# Nanobody design against a TetR C-terminal domain-containing protein

The target is a tetracycline repressor TetR C-terminal domain-containing protein from Hyphomicrobiales.

Target sequence: MSEKALLLEARLATLEYMLQRLYMITYASNKTPEETIRAAHSAILEKRRTERWPTKDPAQAALASGAFEDSFAEFLSGLELMLEDQGLLKK

Starting nanobody, numbered sequentially rather than by an antibody scheme: QVQLVESGGGLVQAGGSLRLSCAASGFTFRRYKTAWYRQAPGKEREWVAAIYRVDGYTRYADSVKGRFTISRDNAKNTVYLQMNSLKPEDTAVYYCNVIGSYGRLVTDEYWGQGTQVTVSA

Here is the predicted structure of the unmutated complex.
């Protein structure tokens, strides 16, 4: 991995972590029920399965759509682990 | 001592099925993204399927969608790849891969030894 790519990935990881914490604090403050949290996250992921990246190149569209879906799944996975560690989701 | 041990490979006729297993020790699969990769002779290693830390969420390469199923048994600390409707093109060494990360930075990466799958015409 190039130095530039490593620095960019570090910035993205920082932003993702801080957003996950914001979601956690928001869910805790609103006393959002566990089933509501899980339903919302599931709906987000399922919607990504059918979306396609808008581009002229079909191969690029397929690659970008897969990466997009993967990024959402990774973000929500980290958020749910954080929520479990804080007792906001039952394991 | 993290270990990944793959099993379940073998020789099967086209149209047949195999179930690969990846058993872990030293960590729990539930906390990691786990994937299956495969490498055919003379080709680059390619991604096949992934199961995410988010319970129940899975993704598949287009070439195996509808034929292969990845799953996780947390009680046995094992990840499976059920391969149905096998084709000669599926012939490869299959590898189990586990990634731990902080955001998108990979902090840990582990590979199994691989298990051979050979599909005869």
């Amino acid at each position: 991995m190039s130095e530039k790519a490593l620095l960019l990935e570090a910035r993205l990881a920082t932003l993702e972590y801080m957003l996950q914490r914001l979601y956690m604090i928001t869910y805790a403050s609103n006393k959002t029920p566990e089933e509501t949290i899980r339903a919302a996250h599931s709906a987000i992921l399922e919607k990504r399965r059918t979306e396609r990246w808008p581009t002229k190149d079909p191969a690029q569209a397929a690659l970008a759509s897969g990466a997009f879906e993967d990024s959402f799944a990774e973000f929500l996975s980290g958020l749910e682990l954080m929520l479990e560690d804080q007792g906001l989701l039952k394991k | 001592q993290v270990q990944l041990v793959e099993s379940g490979g073998g020789l099967v006729q086209a149209g047949g099925s195999l179930r690969l297993s990846c058993a872990a020790s030293g960590f729990t699969f539930r906390r990691y993204k786990t994937a299956w990769y495969r490498q055919a002779p003379g080709k680059e290693r390619e991604w096949v399927a992934a199961i995410y830390r988010v319970d129940g969420y899975t993704r598949y390469a287009d070439s195996v969608k509808g034929r292969f199923t990845i799953s996780r048994d947390n009680a046995k600390n094992t990840v499976y790849l059920q391969m149905n409707s096998l084709k000669p093109e599926d012939t490869a060494v299959y590898y189990c891969n586990v990634i731990g990360s902080y955001g998108r930075l990979v902090t840990d990466e582990y590979w199994g030894q691989g298990t051979q799958v050979t599909v005869s015409a």

All structures and binding effects described here come from computation, and none is measured.

## Opposite target Asp70 and Glu74

Step 1 changes the binder's Tyr52, in CDR2, to Arg, and predicted affinity falls. The tyrosine hydrogen-bonds to target Asp70 and rests against Asp70, Ala73 and Glu74. Arginine looks like a natural partner for those acids, but the variant cannot be placed reliably on the target. One possibility is that it crowds a patch already served by the binder's Lys33 and Arg59.

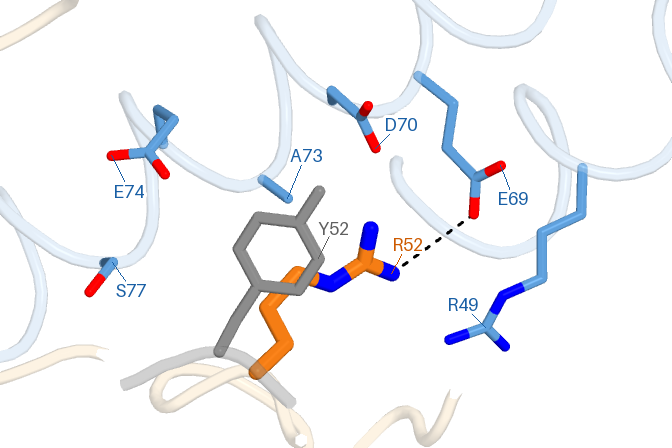
Tyr52 to Arg near target Asp70, Ala73 and Glu74, with the old side chain in gray, the new one in orange and target residues in blue. Throughout, dashed lines are the polar contacts of just the one model drawn; the description keeps to bonds found in a majority of the models.

Step 2 takes Tyr52 to Pro. Predicted binding is weaker, and again no dependable complex emerges. Proline gives up the aromatic ring and the hydrogen bond to target Asp70. It also restricts the backbone and removes its NH group, which may disturb the shape of CDR2.

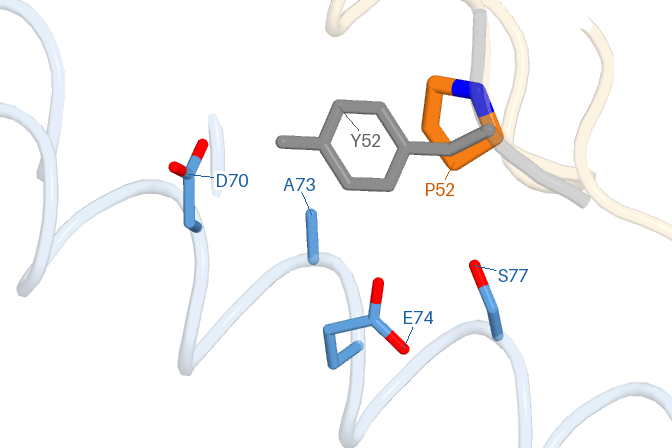
Tyr52 to Pro, with target Asp70, Ala73, Glu74 and Ser77.

With Tyr52 to Trp in step 3, predicted affinity is about the same. Tryptophan keeps the contact with target Ala73 and Glu74 and hydrogen-bonds to Glu74 instead of Asp70. Elsewhere, the binder's Lys33 loses its salt bridge to Asp70, and Arg59 no longer lies against target Gly66 and Glu69. The larger ring seems to fit without offering a net gain, so Tyr52 stays.

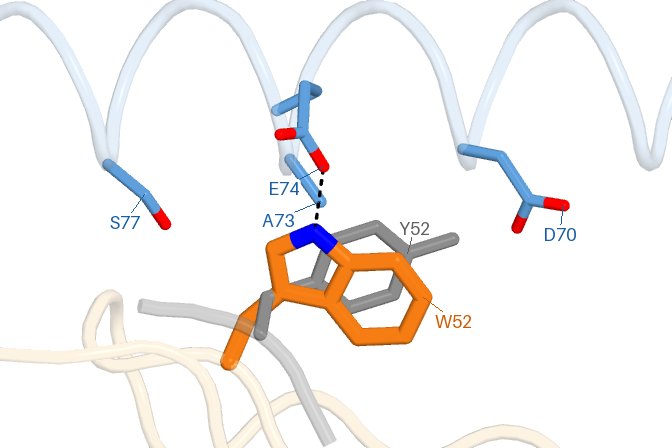
Tyr52 to Trp, with target Asp70, Ala73 and Glu74.

Step 4 changes the binder's Lys33, in CDR1, to Tyr, and the variant is predicted to bind worse. Lysine forms salt bridges with target Asp70 and Glu74, whereas tyrosine is neutral and bulky. There is no trustworthy pose to inspect, but losing a positive charge beside these acids is a plausible cause.

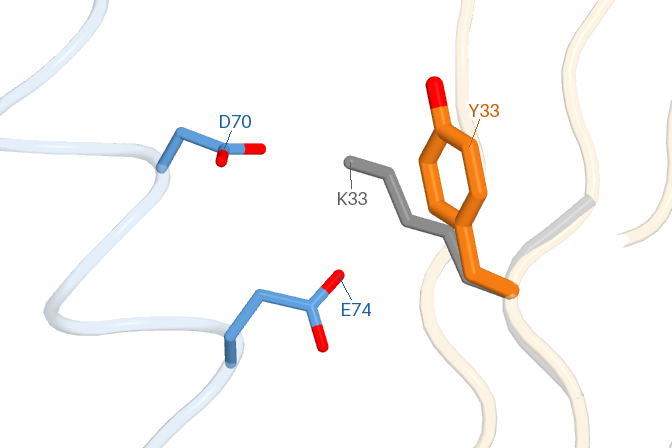
Lys33 to Tyr, laid onto the earlier design's pose, with target Asp70 and Glu74.

## CDR2 and the flanking loops

Step 5 combines Arg30 to Ser in CDR1 with Tyr57 to Asn in CDR2. Predicted affinity falls. In the working design, Arg30 pairs with target Glu84 and touches Lys91. Tyr57 lies across target Leu45, Arg49, Glu69 and Ala73, and hydrogen-bonds to Glu69. The shorter replacements give up a charge at one site and a broad ring at the other. The variant has no convincing placement, and the loss cannot be assigned to either change alone.

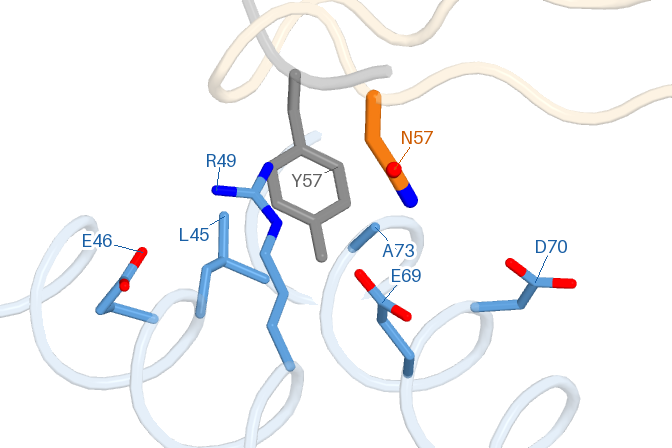
Tyr57 to Asn, with target Leu45, Arg49, Glu69 and Ala73.

Predicted binding is also weaker in step 6, with Tyr57 to Lys. Lysine could in principle pair with target Glu69, but it has no flat surface to cover Leu45 and Ala73, and it brings a positive charge toward Arg49. These remain inferences, because the binding geometry is uncertain.

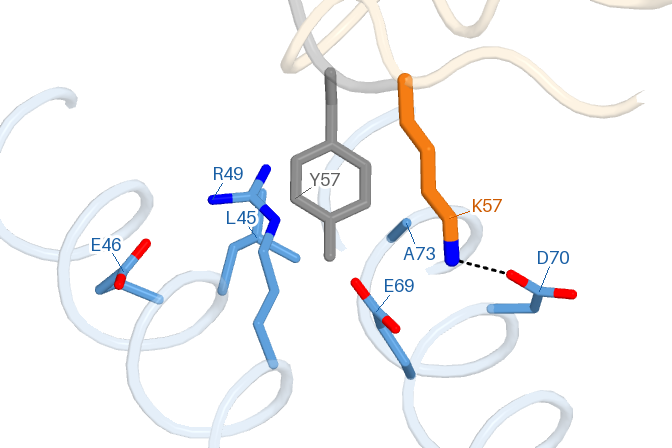
Tyr57 to Lys, with target Leu45, Arg49, Glu69 and Ala73.

Step 7, Tyr52 to Leu, leaves predicted affinity essentially level. Leucine cannot make the hydrogen bond to target Asp70, but it sits against Ala73, Glu74 and Ser77. The binder's Lys33 loses its bridge to Asp70, while Val54 loses its contact with target Leu76 and its backbone hydrogen bond to Ser77. Position 52 apparently does not require an aromatic ring, though the working design keeps its tyrosine.

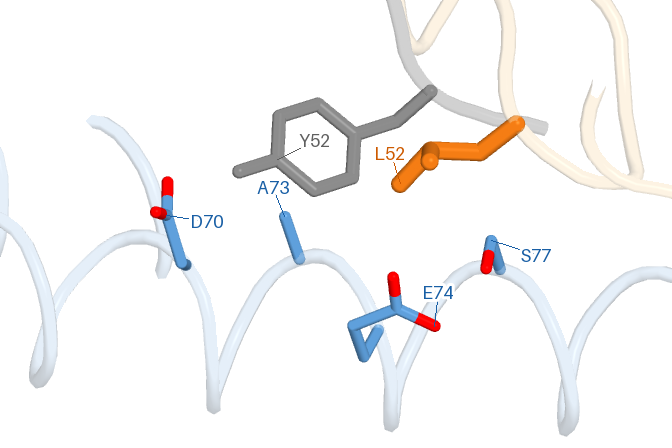
Tyr52 to Leu, with target Ala73, Glu74 and Ser77.

Step 8 changes Arg59, in CDR2, to Trp, and the binder is predicted to bind worse. The arginine forms salt bridges with target Glu69 and Asp70, fits against both, and hydrogen-bonds to the backbone of Gly66. Tryptophan yields no reliable complex. Its neutral, rigid ring is probably a poor substitute for a charged group that can donate hydrogen bonds in several directions.

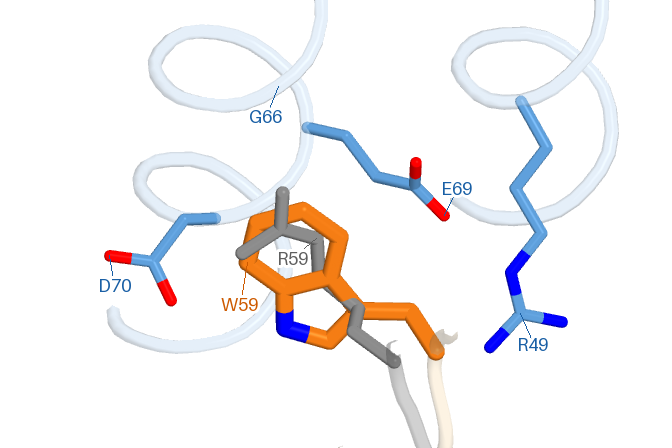
Arg59 to Trp, with target Gly66, Glu69 and Asp70.

For Tyr52 to Ser in step 9, predicted binding is about as strong as before. Serine gives up the tyrosine's contacts and only grazes target Ser77. The bridge from binder Lys33 to Asp70 goes, as do the contacts of Arg53 with Ser77 and Val54 with Leu76.

In exchange, binder Arg30 gains a salt bridge to target Asp85, and Tyr102 and Leu105 reach target Ala13 and Met1, respectively. These gains may offset the losses, and they suggest that even bulk is optional at position 52. The change is not kept.

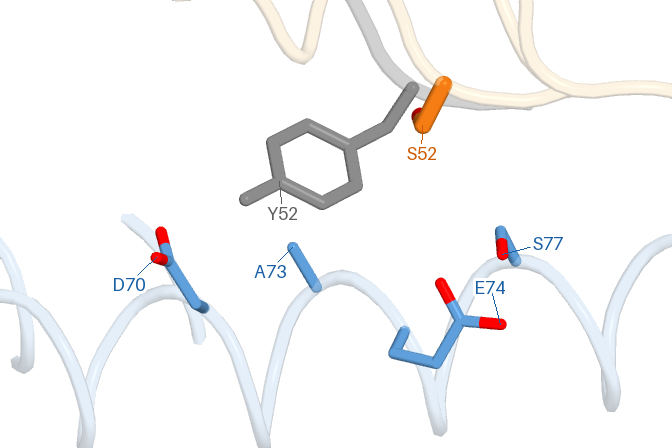
Tyr52 to Ser, with target Asp70, Ala73, Glu74 and Ser77.

Step 10 changes Leu105, in CDR3, to Gly, with no appreciable shift in predicted affinity. The leucine only brushes target Leu6, Glu9 and Ala10, and glycine makes no lasting contact. Binder Arg104 loses its salt bridge to Glu9, and Arg53 comes away from Ser77. These interactions appear to contribute little, and Leu105 remains.

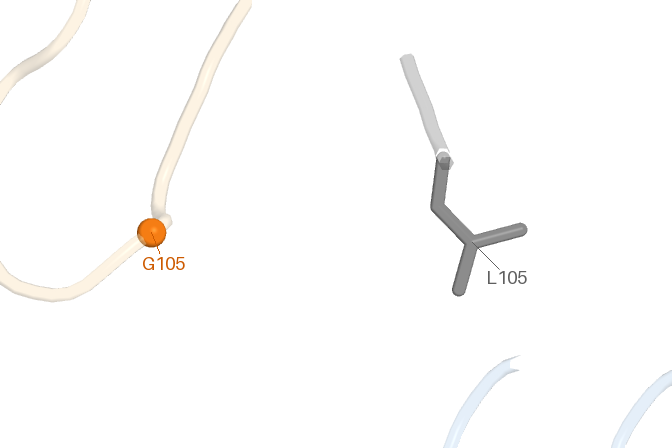
Leu105 to Gly, with the old binder laid onto the new pose and no target residue close enough to draw.

In step 11, Tyr57 to Ala, predicted affinity falls. A methyl group can neither span the target surface from Leu45 to Ala73 nor hydrogen-bond to Glu69, and the variant has no well-defined position on the target. Because this change is made alone, it gives cleaner evidence than step 5 that the side chain at 57 matters.

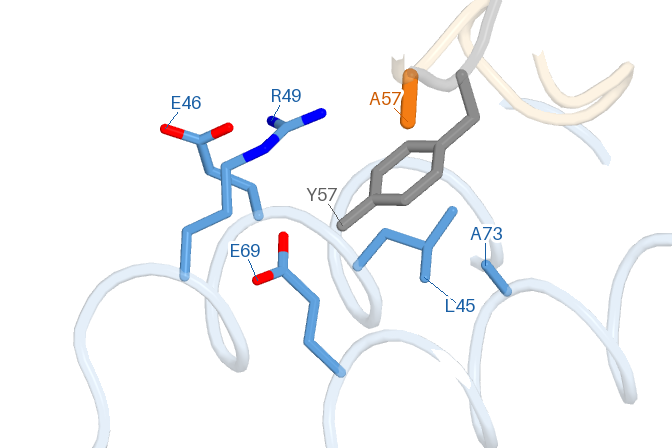
Tyr57 to Ala, with target Leu45, Arg49, Glu69 and Ala73.

Step 12 takes Tyr57 to Arg, and predicted binding is roughly unchanged. The binder shifts, and Arg57 forms salt bridges with target Glu69 and Asp70 while sitting near the like-charged Arg49. Binder Lys33 and Tyr52 lose their hold on Asp70. Arg53 gains a hydrogen bond to the backbone of target Ser77, and Arg31 moves against another positive residue, target Lys91.

Since lysine at 57 is predicted to bind worse, charge alone cannot explain this result. Arginine's flat guanidinium group may be better able to stand in for the ring. The working design is still the starting sequence.

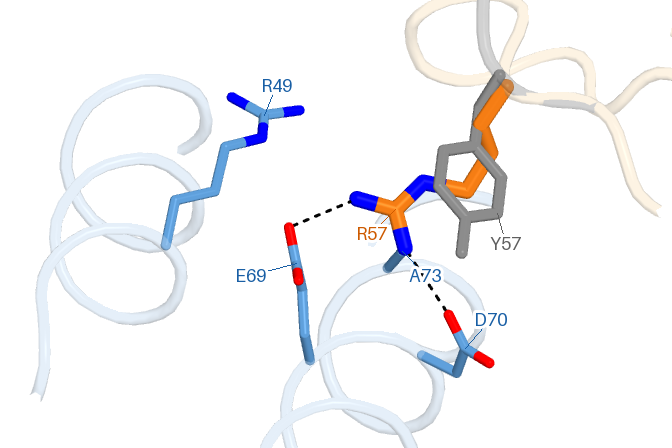
Tyr57 to Arg, with the old binder laid onto the new pose, beside target Arg49, Glu69, Asp70 and Ala73.

## CDR3 and the tip of CDR2

Step 13 changes Ser101, in CDR3, to Arg, and predicted affinity rises. Serine has no consistent contact with the target, whereas arginine reaches Glu74 and forms a salt bridge. CDR2 adjusts too: Arg53 trades its contact with target Ser77 for a hydrogen bond to the Glu74 backbone, and Val54 trades Leu76 and its backbone bond to Ser77 for Leu81.

The likely benefit is that an idle position now supplies a complementary charge without replacing a side chain already in use. Arg101 enters the working design.

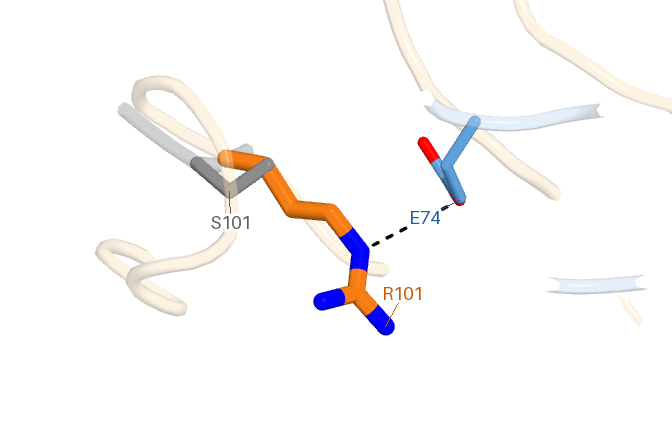
Ser101 to Arg, with target Glu74.

Step 14 pairs Asp55 to Asn in CDR2 with Arg104 to Leu in CDR3. Predicted binding is stronger. Asp55 makes no regular contact, but Asn55 settles against target Glu80, perhaps because the neutral amide is not repelled by that acid. Arg104 by now only skims target Glu9, Glu16 and Ser71, while Leu104 finds a hydrophobic partner in Leu12.

Elsewhere, binder Tyr102 meets target Tyr17, Tyr57 gains contact with Glu69, and Arg53 hydrogen-bonds to Ser77 as Val54 leaves it. Both changes are carried forward, although their separate contributions are unknown.

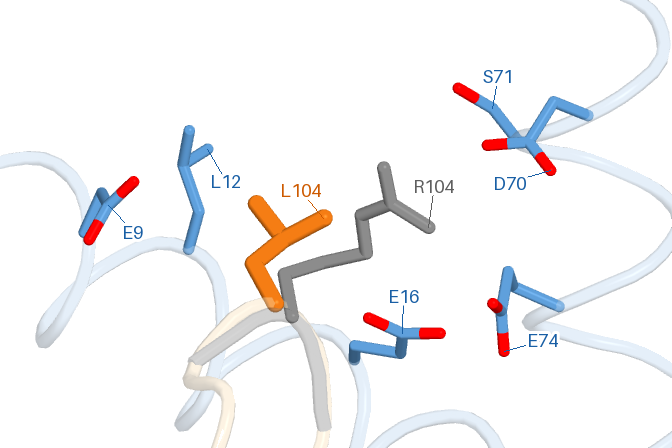
Arg104 to Leu, with target Glu9, Leu12, Glu16 and Ser71.

## CDR1

With Phe29 to Leu in step 15, the binder is predicted to bind better. Neither side chain at this CDR1 position makes sustained contact with the target, so the contacts do not explain the gain. An effect on how the loop sits against the nanobody's own core is conceivable. Leu29 joins the working design.

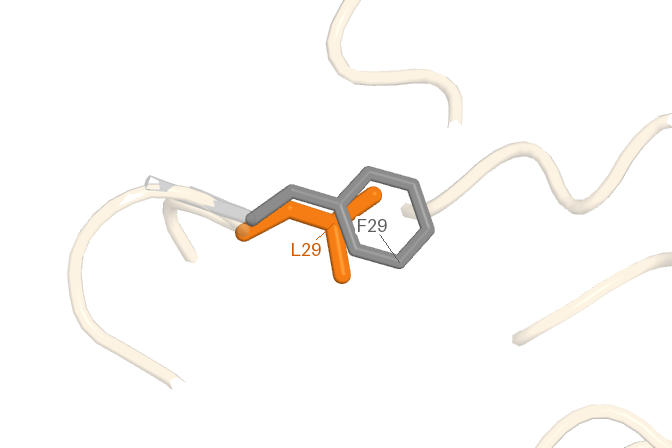
Phe29 to Leu, with no target residue close enough to draw.

Step 16 changes Arg30 to Gln and Arg31 to Lys, and predicted affinity falls sharply. Before the change, Arg30 pairs with target Glu84 and touches Lys91, while Arg31 pairs with Asp85 and leans on Leu81. Afterward, Gln30 has no stable partner, and Lys31 touches Glu84 without a salt bridge.

The whole binder shifts. Its Lys33 loses the bridge to target Asp70, and Arg53 leaves Glu74 for Glu80, ending up near the like-charged target Arg38. The arginine pair may therefore help hold the wider interface in register, though this step cannot separate their roles. Neither change is kept.

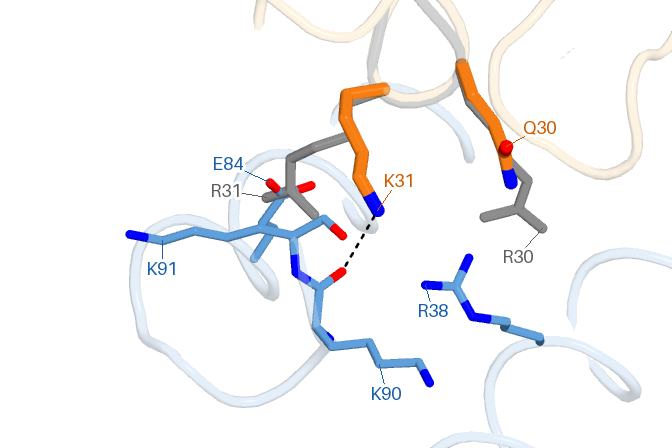
Arg30 to Gln and Arg31 to Lys, with the old binder laid onto the new pose, beside target Arg38, Glu84 and Lys91.

## What this target wants

The best design overall is the one from step 15, carrying Phe29 to Leu, Asp55 to Asn, Ser101 to Arg and Arg104 to Leu. Its predicted binding is much stronger than that of the starting nanobody, and its modelled interface is of moderate confidence.

Final sequence: QVQLVESGGGLVQAGGSLRLSCAASGFTLRRYKTAWYRQAPGKEREWVAAIYRVNGYTRYADSVKGRFTISRDNAKNTVYLQMNSLKPEDTAVYYCNVIGRYGLLVTDEYWGQGTQVTVSA

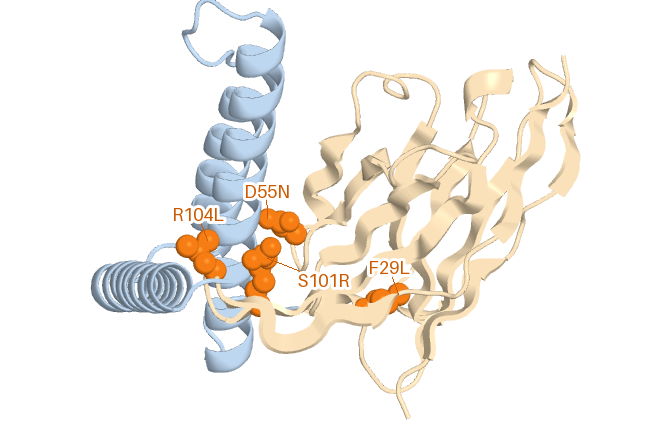
The final complex, with the target in pale blue, the binder in pale orange and side chains that differ from the start as orange spheres.

Above all, the predictions favor well-placed positive side chains along the target's acidic helical face. Binder Arg59 serves Glu69 and Asp70, Lys33 serves Asp70 and Glu74, and Arg53 and Arg101 also engage Glu74. Further along, Arg30 and Arg31 pair with Glu84 and Asp85.

At binder position 57, they favor a long side chain with a flat, hydrogen-bonding end: tyrosine, or arginine with a shifted pose. Position 52 is more permissive, accepting Tyr, Trp, Leu or Ser, and position 105 does about as well with glycine as with leucine. Neutral Asn55 beside target Glu80 and hydrophobic Leu104 against Leu12 are favored as a pair. Leu29 is favored for reasons the interface does not reveal.

The predictions argue against aromatic replacements for Lys33 or Arg59, Ala or Lys at 57, Pro or Arg at 52, and giving up both arginines at 30 and 31. Extra positive charge is not favored everywhere, even on this acidic surface. Its clearest predicted benefit comes at position 101, where a previously unused site can reach a target carboxylate.